Target, a Microbacterium gamma-glutamylcyclotransferase AIG2-like domain-containing protein: MTFPHATVPLFVYGSLRPGMALWGAIAPHVDESRPASVAGRLHWHEGGEWPLLLTGGTDRVRGELLSLRPGDEVNRVIVDEELLYGYDARWLPVATDDGEEHAALVLVWPRETELGPRIAGNDFSGVTRGED

Starting antibody Fv: VH: EVQLQESGPSLVKPSQTLSLTCSVTGDSVTSRGWSWIRKFPGNKLEYMGYISYNGNTNYHPSLKSRISITRDTSKNQYYLQLNSVTTEDTATYYCAREILIYWGQGTSVTVSS VL: DIVLTQSPATLSVTPGDSVSLSCRASQSIKDALHWYQQKSHESPRLLIKYTNQLLSGIPSRFSGSGSGTDFTLSINSVETEDFGMYFCQQSAKTPRTFGGGTKLEIK

Structure prediction before any mutation:
């Protein structure tokens, strides 16, 4: 699985979002960030505190659409690590809050295993599984 | 390149607390999940638990009463503390980054009088 | 806890042989089964994730198959560098558990 070597639209919904744990690793390569959503549902991982996006249905997952330039750190974080964690990169329609629709890469969870509870509101921002 | 290295005592007496350090380079202990795994004599592996990027922990149920995993972000280290050890805790201890792709070299710990 | 039972415990082969290592789960883990290699004096190395997904840099002579409760690691034409311990590990249910291992040794 090879991530494109050109600037790509990437939809982020978890630790790669602005202000989240992995944002700092990709932020120097981000040209633009727009509030957006994609069809799907979010679950916590069964054994951890990170989100899994499953595709399909009419529910919307909250996130940001990034314009992401290629680079060594982007390849390390996304190709070498996130895809190794069990996600697939898929092209999906992503709706920006200003009413546009774009095809973008989305890191999806391609299986029904390791699923914990649904994430409230389909939005990883502002929630934690173990907070409190 | 992410590297992990375990350090700590090689000999601990029964009933004492085993304390190990994992030193991390090439990544931040606040960016990922970090775990401890041990291998007993006879080659049986046990996943002991982990500490998440936000400091929350998840422990093997059989260890939950005795285990503590903590971190020091200023030193980029995380720690294993195992209380009330017995000879059955003799093992090689590994630190690893989730999902167990990057491992330390392991440190051998013997629990003996 | 989900128990993973690996068989055989020891497998003695000549380089060039093809082998299969078994891992059986005490209940269905669907595809959430991973294979590790551990050579003498080294840390475990992930070979295969999610039953059949070979990690980058692992030789194509390694492959995985199975689902549910029965899983197999296959090595087509064993090379001298392949000798060591092989462990399966499940991630379907907490706590994550490992199998007891298969030792692959030279005949």
């Amino acid at each position: 699985m090879t991530f494109p070597h050109a600037t790509v639209p990437l939809f982020v919904y978890g630790s790669l979002r602005p202000g989240m744990a992995l944002w700092g690793a990709i932020a120097p390569h981000v040209d633009e960030s727009r509030p957006a959503s994609v069809a799907g549902r979010l679950h916590w991982h069964e054994g951890g505190e990170w989100p899994l996006l499953l595709t399909g249905g009419t529910d919307r997952v909250r996130g940001e659409l990034l314009s992401l330039r290629p680079g060594d750190e982007v390849n390390r974080v996304i190709v070498d690590e996130e895809l190794l964690y069990g996600y697939d990169a898929r092209w999906l329609p992503v709706a920006t809050d200003d009413g546009e629709e774009h095809a973008a890469l989305v890191l999806v969870w391609p299986r029904e295993t390791e699923l914990g509870p649904r994430i409230a509101g389909n939005d990883f921002s502002g929630v934690t599984r173990g907070e409190d | 390149e992410v590297q992990l290295q375990e350090s700590g005592p090689s000999l601990v007496k029964p009933s004492q607390t085993l304390s190990l350090t994992c030193s991390v380079t090439g990544d931040s202990v606040t960016s990922r999940g970090w775990s401890w795994i041990r291998k007993f004599p006879g080659n049986k592996l046990e996943y002991m638990g982990y500490i998440s990027y936000n400091g929350n922990t998840n422990y093997h149920p059989s260890l939950k009463s005795r285990i503590s995993i903590t971190r020091d972000t200023s030193k980029n280290q995380y720690y294993l503390q195992l209380n009330s050890v017995t000879t059955e805790d003799t093992a090689t201890y590994y630190c690893a980054r989730e999902i167990l792709i990057y491992w330390g070299q392991g440190t051998s710990v013997t629990v003996s009088s | 806890d989900i128990v993973l039972t690996q068989s055989p415990a020891t497998l003695s082969v000549t380089p060039g042989d093809s082998v299969s290592l078994s891992c059986r789960a005490s209940q269905s883990i669907k595809d959430a089964l991973h294979w590790y290699q551990q050579k003498s004096h080294e840390s475990p190395r992930l070979l295969i994730k999610y039953t059949n997904q070979l990690l980058s840099g692992i030789p194509s002579r390694f492959s995985g198959s199975g689902s549910g409760t029965d899983f197999t690691l296959s090595i087509n034409s064993v090379e001298t560098e392949d000798f060591g311990m092989y462990f399966c590990q499940q991630s379907a249910k907490t706590p994550r558990t490992f199998g007891g291992g298969t030792k692959l040794e030279i005949k």

The site combines a helical stretch of the target, which includes Glu81, Glu82, Leu84 and Tyr85, with loops around Leu22, Glu46 to Glu49, and Arg111 to Glu114. It is largely acidic, with some hydrophobic side chains among the charges. VH faces mainly the helical stretch and the Glu49 loop, while VL covers the Arg111 loop and also reaches Glu46 and Leu84.

Numbering runs sequentially along each chain and follows no antibody scheme. Binder residues are marked VH or VL, and unmarked residues belong to the target. All structures and effects on binding here are computed, and none is measured.

## Design 1: VH positions 30 and 32

Logged VH T30S and VH R32F, both in CDR-H1. Predicted affinity for the target: much worse than that of the starting Fv, which stays the current lead.

VH Thr30 only grazes Ala21, whereas VH Arg32 forms salt bridges with Glu81 and Glu82 and packs against Glu81 and Tyr85. The variant cannot be placed reliably on the target, so there are no new contacts to read. Losing the positive charge is the likelier cause, though this pair alone cannot separate the two substitutions.

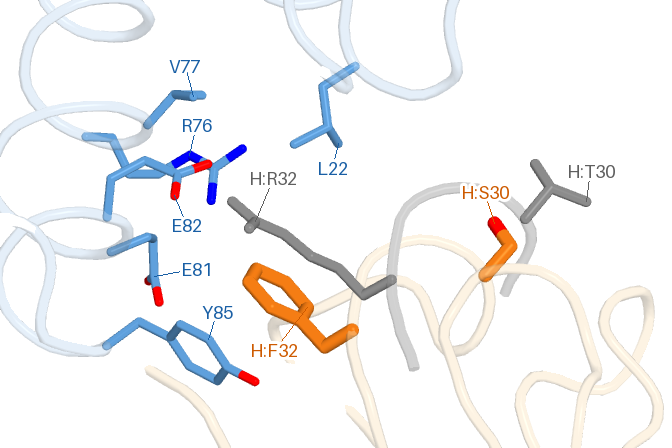
VH T30S and VH R32F, with old side chains in gray, new ones in orange, and target residues including Glu81, Glu82 and Tyr85 in blue. Dashes in these pictures mark polar contacts in a single prediction; the text goes by what most predictions agree on, which may be fewer bonds.

## Design 2: VH position 31

The binder is changed by VH S31R, in CDR-H1. What follows for predicted binding is enhancement, and this design becomes the current lead.

The short VH Ser31 hardly reaches Leu22, while arginine lies against both Leu22 and Ala25. Arginine has a long aliphatic stem below its charged tip, and that stem probably supplies the benefit by covering these nonpolar residues. Elsewhere, VH Arg32 gains a hydrogen bond to the Val77 backbone and VL Asp31 loses one to Thr113.

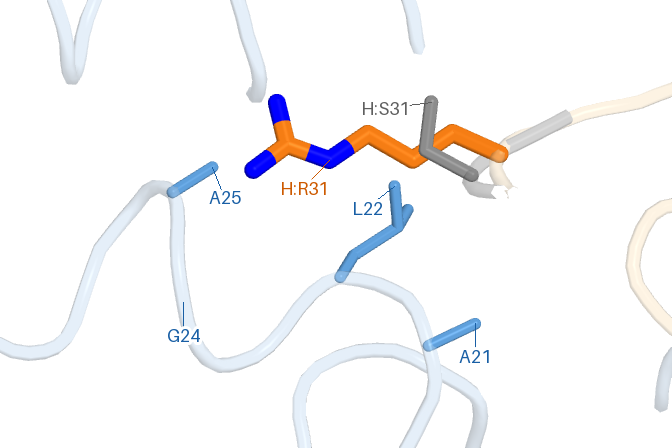
VH S31R beside target Ala21, Leu22 and Ala25.

## Design 3: VH position 32 and VL position 53

In the variant with VH R32H and VL Q53E, the binder's modelled hold on the target is weaker than the current lead's. Neither substitution is kept.

VH His32 hydrogen-bonds to Glu81 and packs against it, but lacks the arginine's salt bridges and its contacts with Val77 and Tyr85. In CDR-L2, VL Glu53 forms a salt bridge with Arg111, which the glutamine only brushes. Hydrogen bonds from VH Glu98 to Tyr85 and from VL Lys49 to Leu83 also disappear. Histidine is shorter than arginine and mostly uncharged, so the cost probably arises there, and the separate effect of VL Glu53 is unknown.

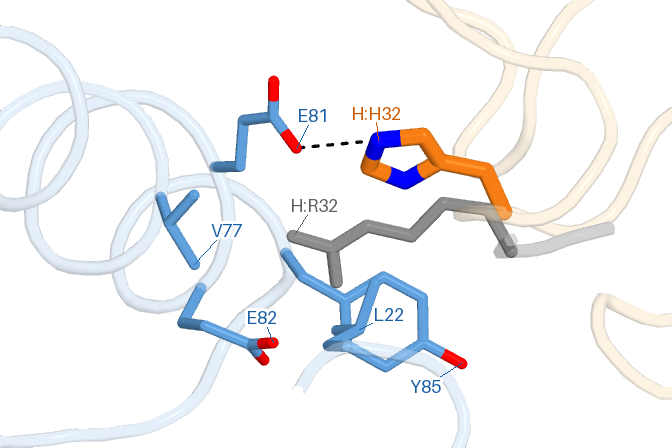
VH R32H with target Val77, Glu81, Glu82 and Tyr85.

## Design 4: VL position 55

For this binder, VL L55V is predicted to be about binding-neutral, and the current lead stands.

This CDR-L2 residue rests on Leu84 as either leucine or valine. The smaller side chain keeps the hydrophobic contact, which suggests that leucine's extra length adds little.

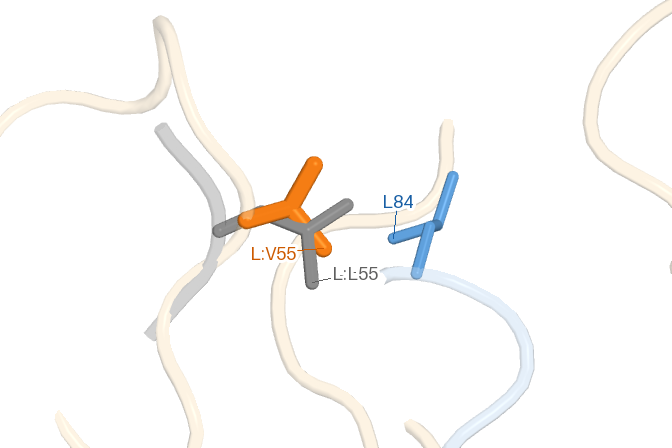
VL L55V next to target Leu84.

## Design 5: VL position 31

VL D31Y is worth a look, because it severely impairs predicted binding to the target. It is not carried forward.

VL Asp31, in CDR-L1, forms a salt bridge with Arg111. With tyrosine in its place, no dependable bound arrangement emerges. The substitution removes the negative charge and adds a bulky ring beside the target loop, and either could be responsible.

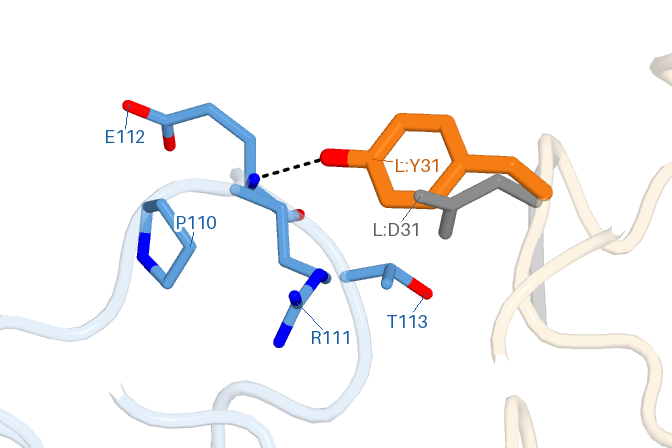
VL D31Y by the target loop from Pro110 to Thr113.

## Design 6: VH position 98

Logged VH E98I, in CDR-H3. Predicted affinity for the target: worsened, so the current lead is unchanged.

VH Glu98 hydrogen-bonds through its backbone to Tyr85. Isoleucine packs against Trp50 instead, and new packing appears between VH Tyr50 and Gly48 and between VL Ser91 and Glu114. These gains evidently do not compensate. Since the lost bond involves the binder's main chain, the branched side chain may be shifting the loop away from its fit against Tyr85.

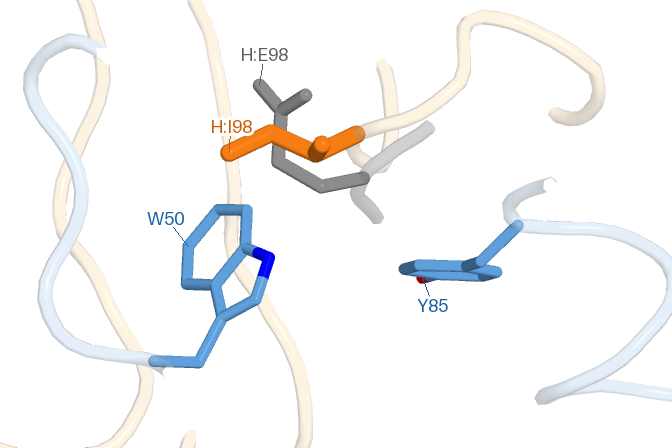
VH E98I with target Trp50 and Tyr85.

## Design 7: VL position 92

The binder is changed by VL A92G, in CDR-L3. What follows for computed binding is impairment, and the substitution is dropped.

VL Ala92 sits just within reach of Glu46, Thr113 and Glu114. Glycine makes no lasting contact, although its neighbor VL Ser91 now packs on Glu114. Such light contacts explain the loss only in part, and glycine may also make the loop more flexible.

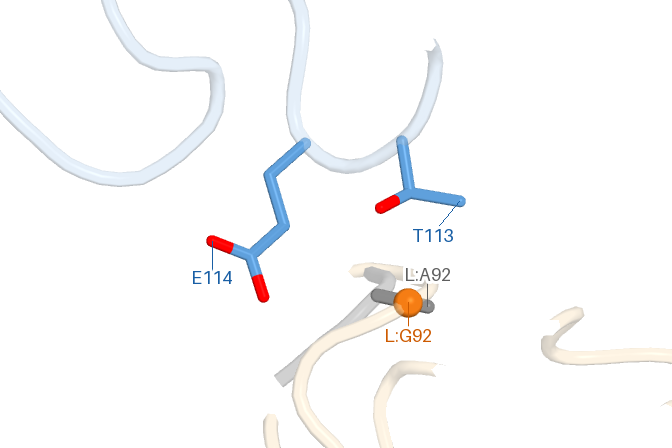
VL A92G near target Thr113 and Glu114.

## Design 8: VH position 32

In the VH R32F variant, this time a single substitution, the binder's predicted hold on the target is far weaker. The current lead keeps its arginine.

Phenylalanine can replace neither the salt bridges to Glu81 and Glu82 nor the hydrogen bond to the Val77 backbone, and again the model settles on no trustworthy complex. This substitution is therefore enough to produce a drop like that in design 1. Together with the histidine variant, it points to a need for a long, positively charged side chain, even with the aromatic Tyr85 close by.

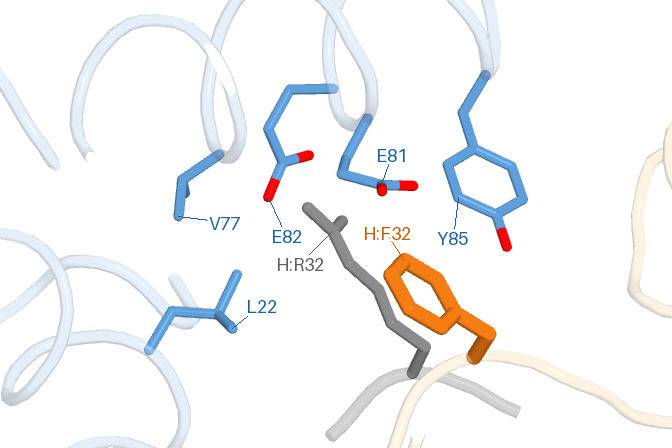
VH R32F among target Val77, Glu81, Glu82 and Tyr85.

## Design 9: VH position 56 and VL position 31

For this binder, combining VH N56H with VL D31E helps predicted binding. Both pass into the current lead.

In CDR-H2, VH Asn56 only packs against Glu49 in the preceding lead, while histidine also hydrogen-bonds to it. VL Glu31 keeps the aspartate's salt bridge with Arg111 and, being a methylene longer, packs on Arg111 and Thr113. VL Thr94 gains a backbone hydrogen bond to Glu46, and VH Arg32 loses its bond to Val77. Each substitution preserves a contact and adds to it, but neither is tested alone, so the credit belongs to the pair.

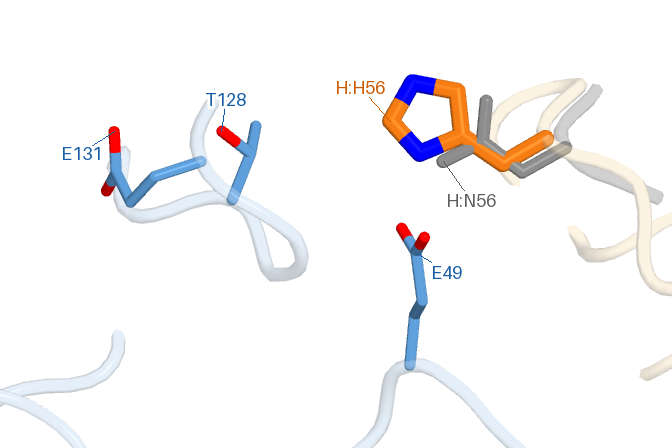
VH N56H with target Glu49, Thr128 and Glu131.

## Design 10: VH position 56 and VL position 55

The pair VH H56Y and VL L55W is worth a look, because it impairs modelled binding to the target. The current lead takes neither.

VH Tyr56 still packs on Glu49 but lacks the histidine's hydrogen bond. VL Trp55 rests on Leu84 as leucine does, gaining no new partner for its bulk. VH Arg32 also loses its salt bridge with Glu81. The missing polar contacts plausibly explain the decline, which cannot be assigned to either ring individually.

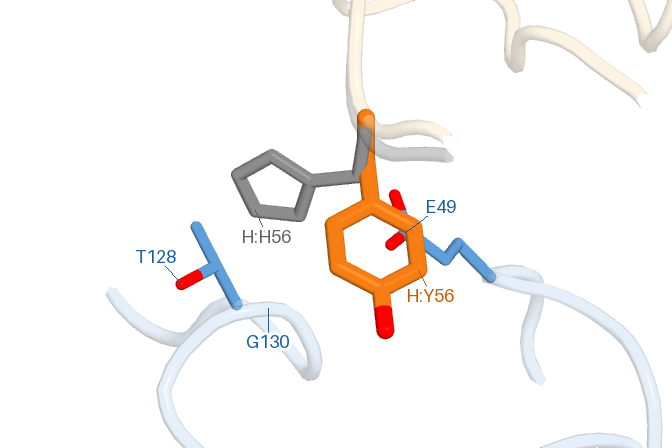
VH H56Y with target Glu49, Thr128 and Gly130.

## Design 11: VL position 32

Logged VL A32E, in CDR-L1. Predicted affinity for the target: sharply worsened, and the alanine stays.

VL Ala32 packs against Thr113, and the glutamate variant yields no credible bound structure. A likely reason is that a longer, negatively charged side chain crowds this spot and approaches the like charge of Glu114. An acid suits the adjacent VL position 31, but that preference does not extend here.

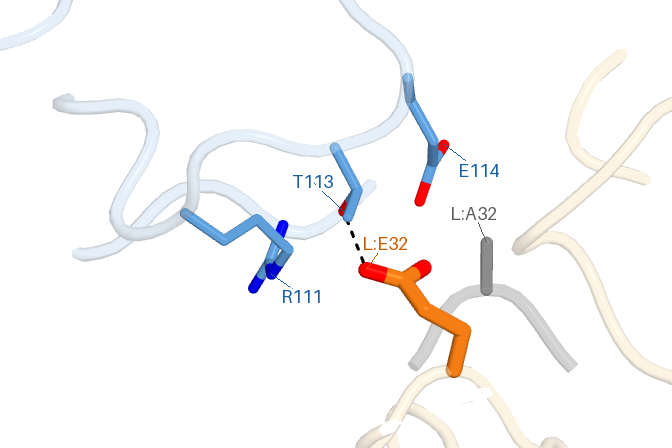
VL A32E facing target Arg111, Thr113 and Glu114.

## Design 12: VH position 31

The binder is changed by VH R31M. What follows for predicted binding is essentially no net effect, so the current lead retains arginine.

VH Arg31 packs on Leu22 but carries its charge close to Arg76. Methionine keeps the packing without that repulsion, and VH Asn58 picks up a hydrogen bond to the Gly47 backbone. Since arginine outperforms serine and methionine matches arginine, reach toward Leu22 seems to matter more than charge.

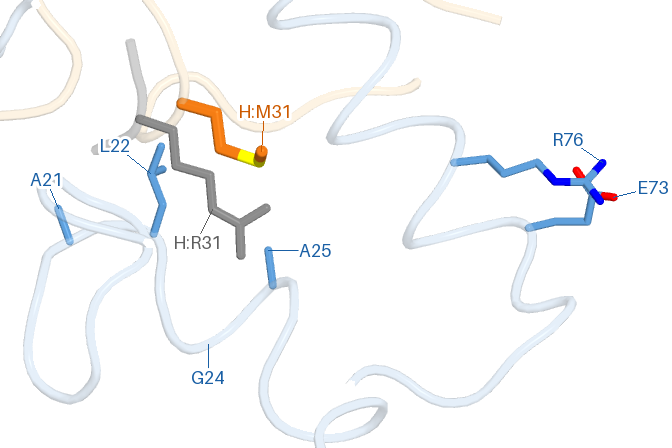
VH R31M with target Leu22, Ala25, Glu73 and Arg76.

## Design 13: VL position 92

In the VL A92E variant, the binder's computed hold on the target is stronger, making this design the current lead.

Where alanine only skims the surface, VL Glu92 hydrogen-bonds to the backbone of Glu114, while VL Glu31 gives up its packing on Arg111. An acid near Glu46 and Glu114 might seem unpromising, but a carboxylate can accept a hydrogen bond from a main-chain amide. The order of glycine, alanine and glutamate, from least to most favorable, suggests that this position rewards a side chain able to engage the loop.

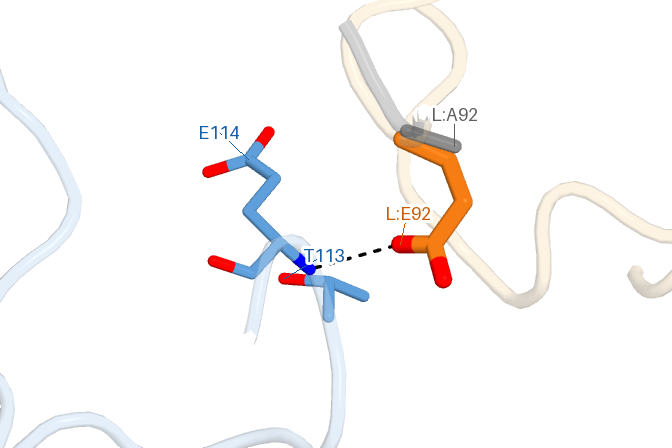
VL A92E beside target Thr113 and Glu114.

## Design 14: VL position 32

For this binder, VL A32T is roughly binding-neutral in the prediction and is not adopted.

Threonine packs on Thr113 and Glu114, just as alanine does in the current lead. Some packing appears elsewhere, including VH Ser52 on Glu49, while VH Tyr50 loses its hydrogen bond to the Gly47 backbone. Read alongside the glutamate variant, this suggests room for a small, uncharged side chain.

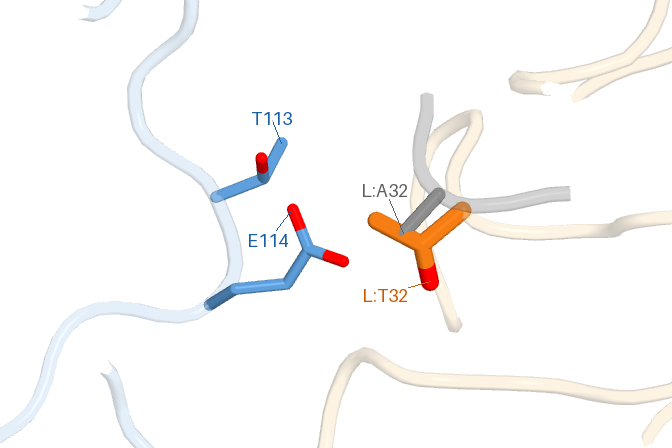
VL A32T against target Thr113 and Glu114.

## Design 15: VH position 99

VH I99W is worth a look, because it leaves predicted binding to the target about where it is. The current lead stands.

In CDR-H3, both isoleucine and tryptophan pack on Tyr85. With the larger ring present, VH Arg32 and VH Glu98 lose their contacts with Tyr85, while VL Glu31 gains packing on Arg111 and Thr113. Tryptophan appears to take over surface that its neighbors already cover, leaving no net gain.

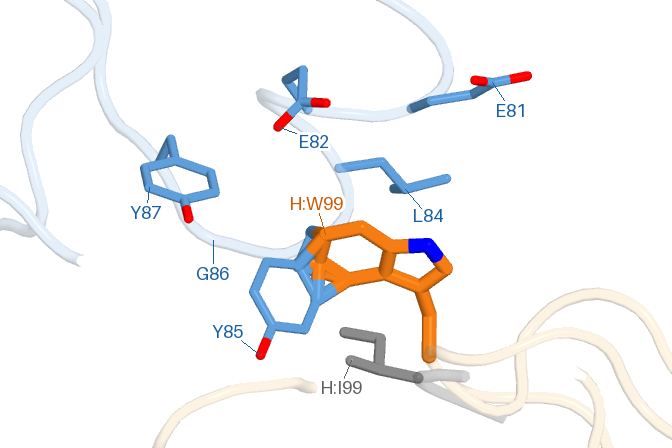
VH I99W with target Glu81, Glu82, Leu84 and Tyr85.

## The resulting Fv

The best design overall is design 13, which carries VH S31R, VH N56H, VL D31E and VL A92E. It is predicted to bind far better than the starting Fv, and its interface is modelled with confidence.

Final sequence: VH: EVQLQESGPSLVKPSQTLSLTCSVTGDSVTRRGWSWIRKFPGNKLEYMGYISYNGHTNYHPSLKSRISITRDTSKNQYYLQLNSVTTEDTATYYCAREILIYWGQGTSVTVSS VL: DIVLTQSPATLSVTPGDSVSLSCRASQSIKEALHWYQQKSHESPRLLIKYTNQLLSGIPSRFSGSGSGTDFTLSINSVETEDFGMYFCQQSEKTPRTFGGGTKLEIK

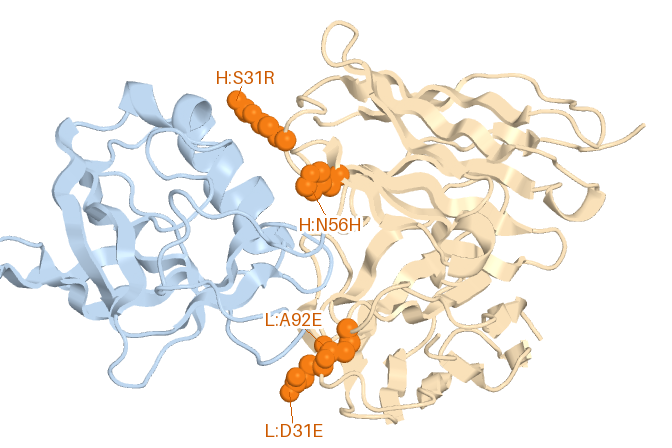
The whole final complex, with the target in pale blue, the binder in pale orange, and side chains that differ from the start as orange spheres.

## What the target wants

The predictions favor a binder that meets the acidic helix with positive charge. VH Arg32 pairs with Glu81 and Glu82, supported by VH Arg97 at Glu81. Beside them, VH Glu98 and VH Ile99 engage Tyr85, VH Ile101 covers Leu84, and VL Lys49 bonds to the Leu83 and Leu84 backbone. VH position 31 benefits from a long side chain that reaches Leu22, whether charged or not, and Glu49 is met by hydrogen-bonding partners at VH Asn54 and VH His56.

Along the Arg111 loop, VL Tyr50 and VL Ser91 hydrogen-bond to Glu114, and the models favor glutamate at VL position 92 and a small, neutral residue at VL position 32. They also favor keeping an acid at VL position 31, although its contacts are not a steady feature of the final model.

The predictions argue against phenylalanine at VH position 32, and probably histidine too, as well as isoleucine at VH position 98. In VL they disfavor tyrosine at 31, glutamate at 32 and glycine at 92. None of the large aromatic substitutions tried brings a predicted gain, while several polar contacts appear costly to lose.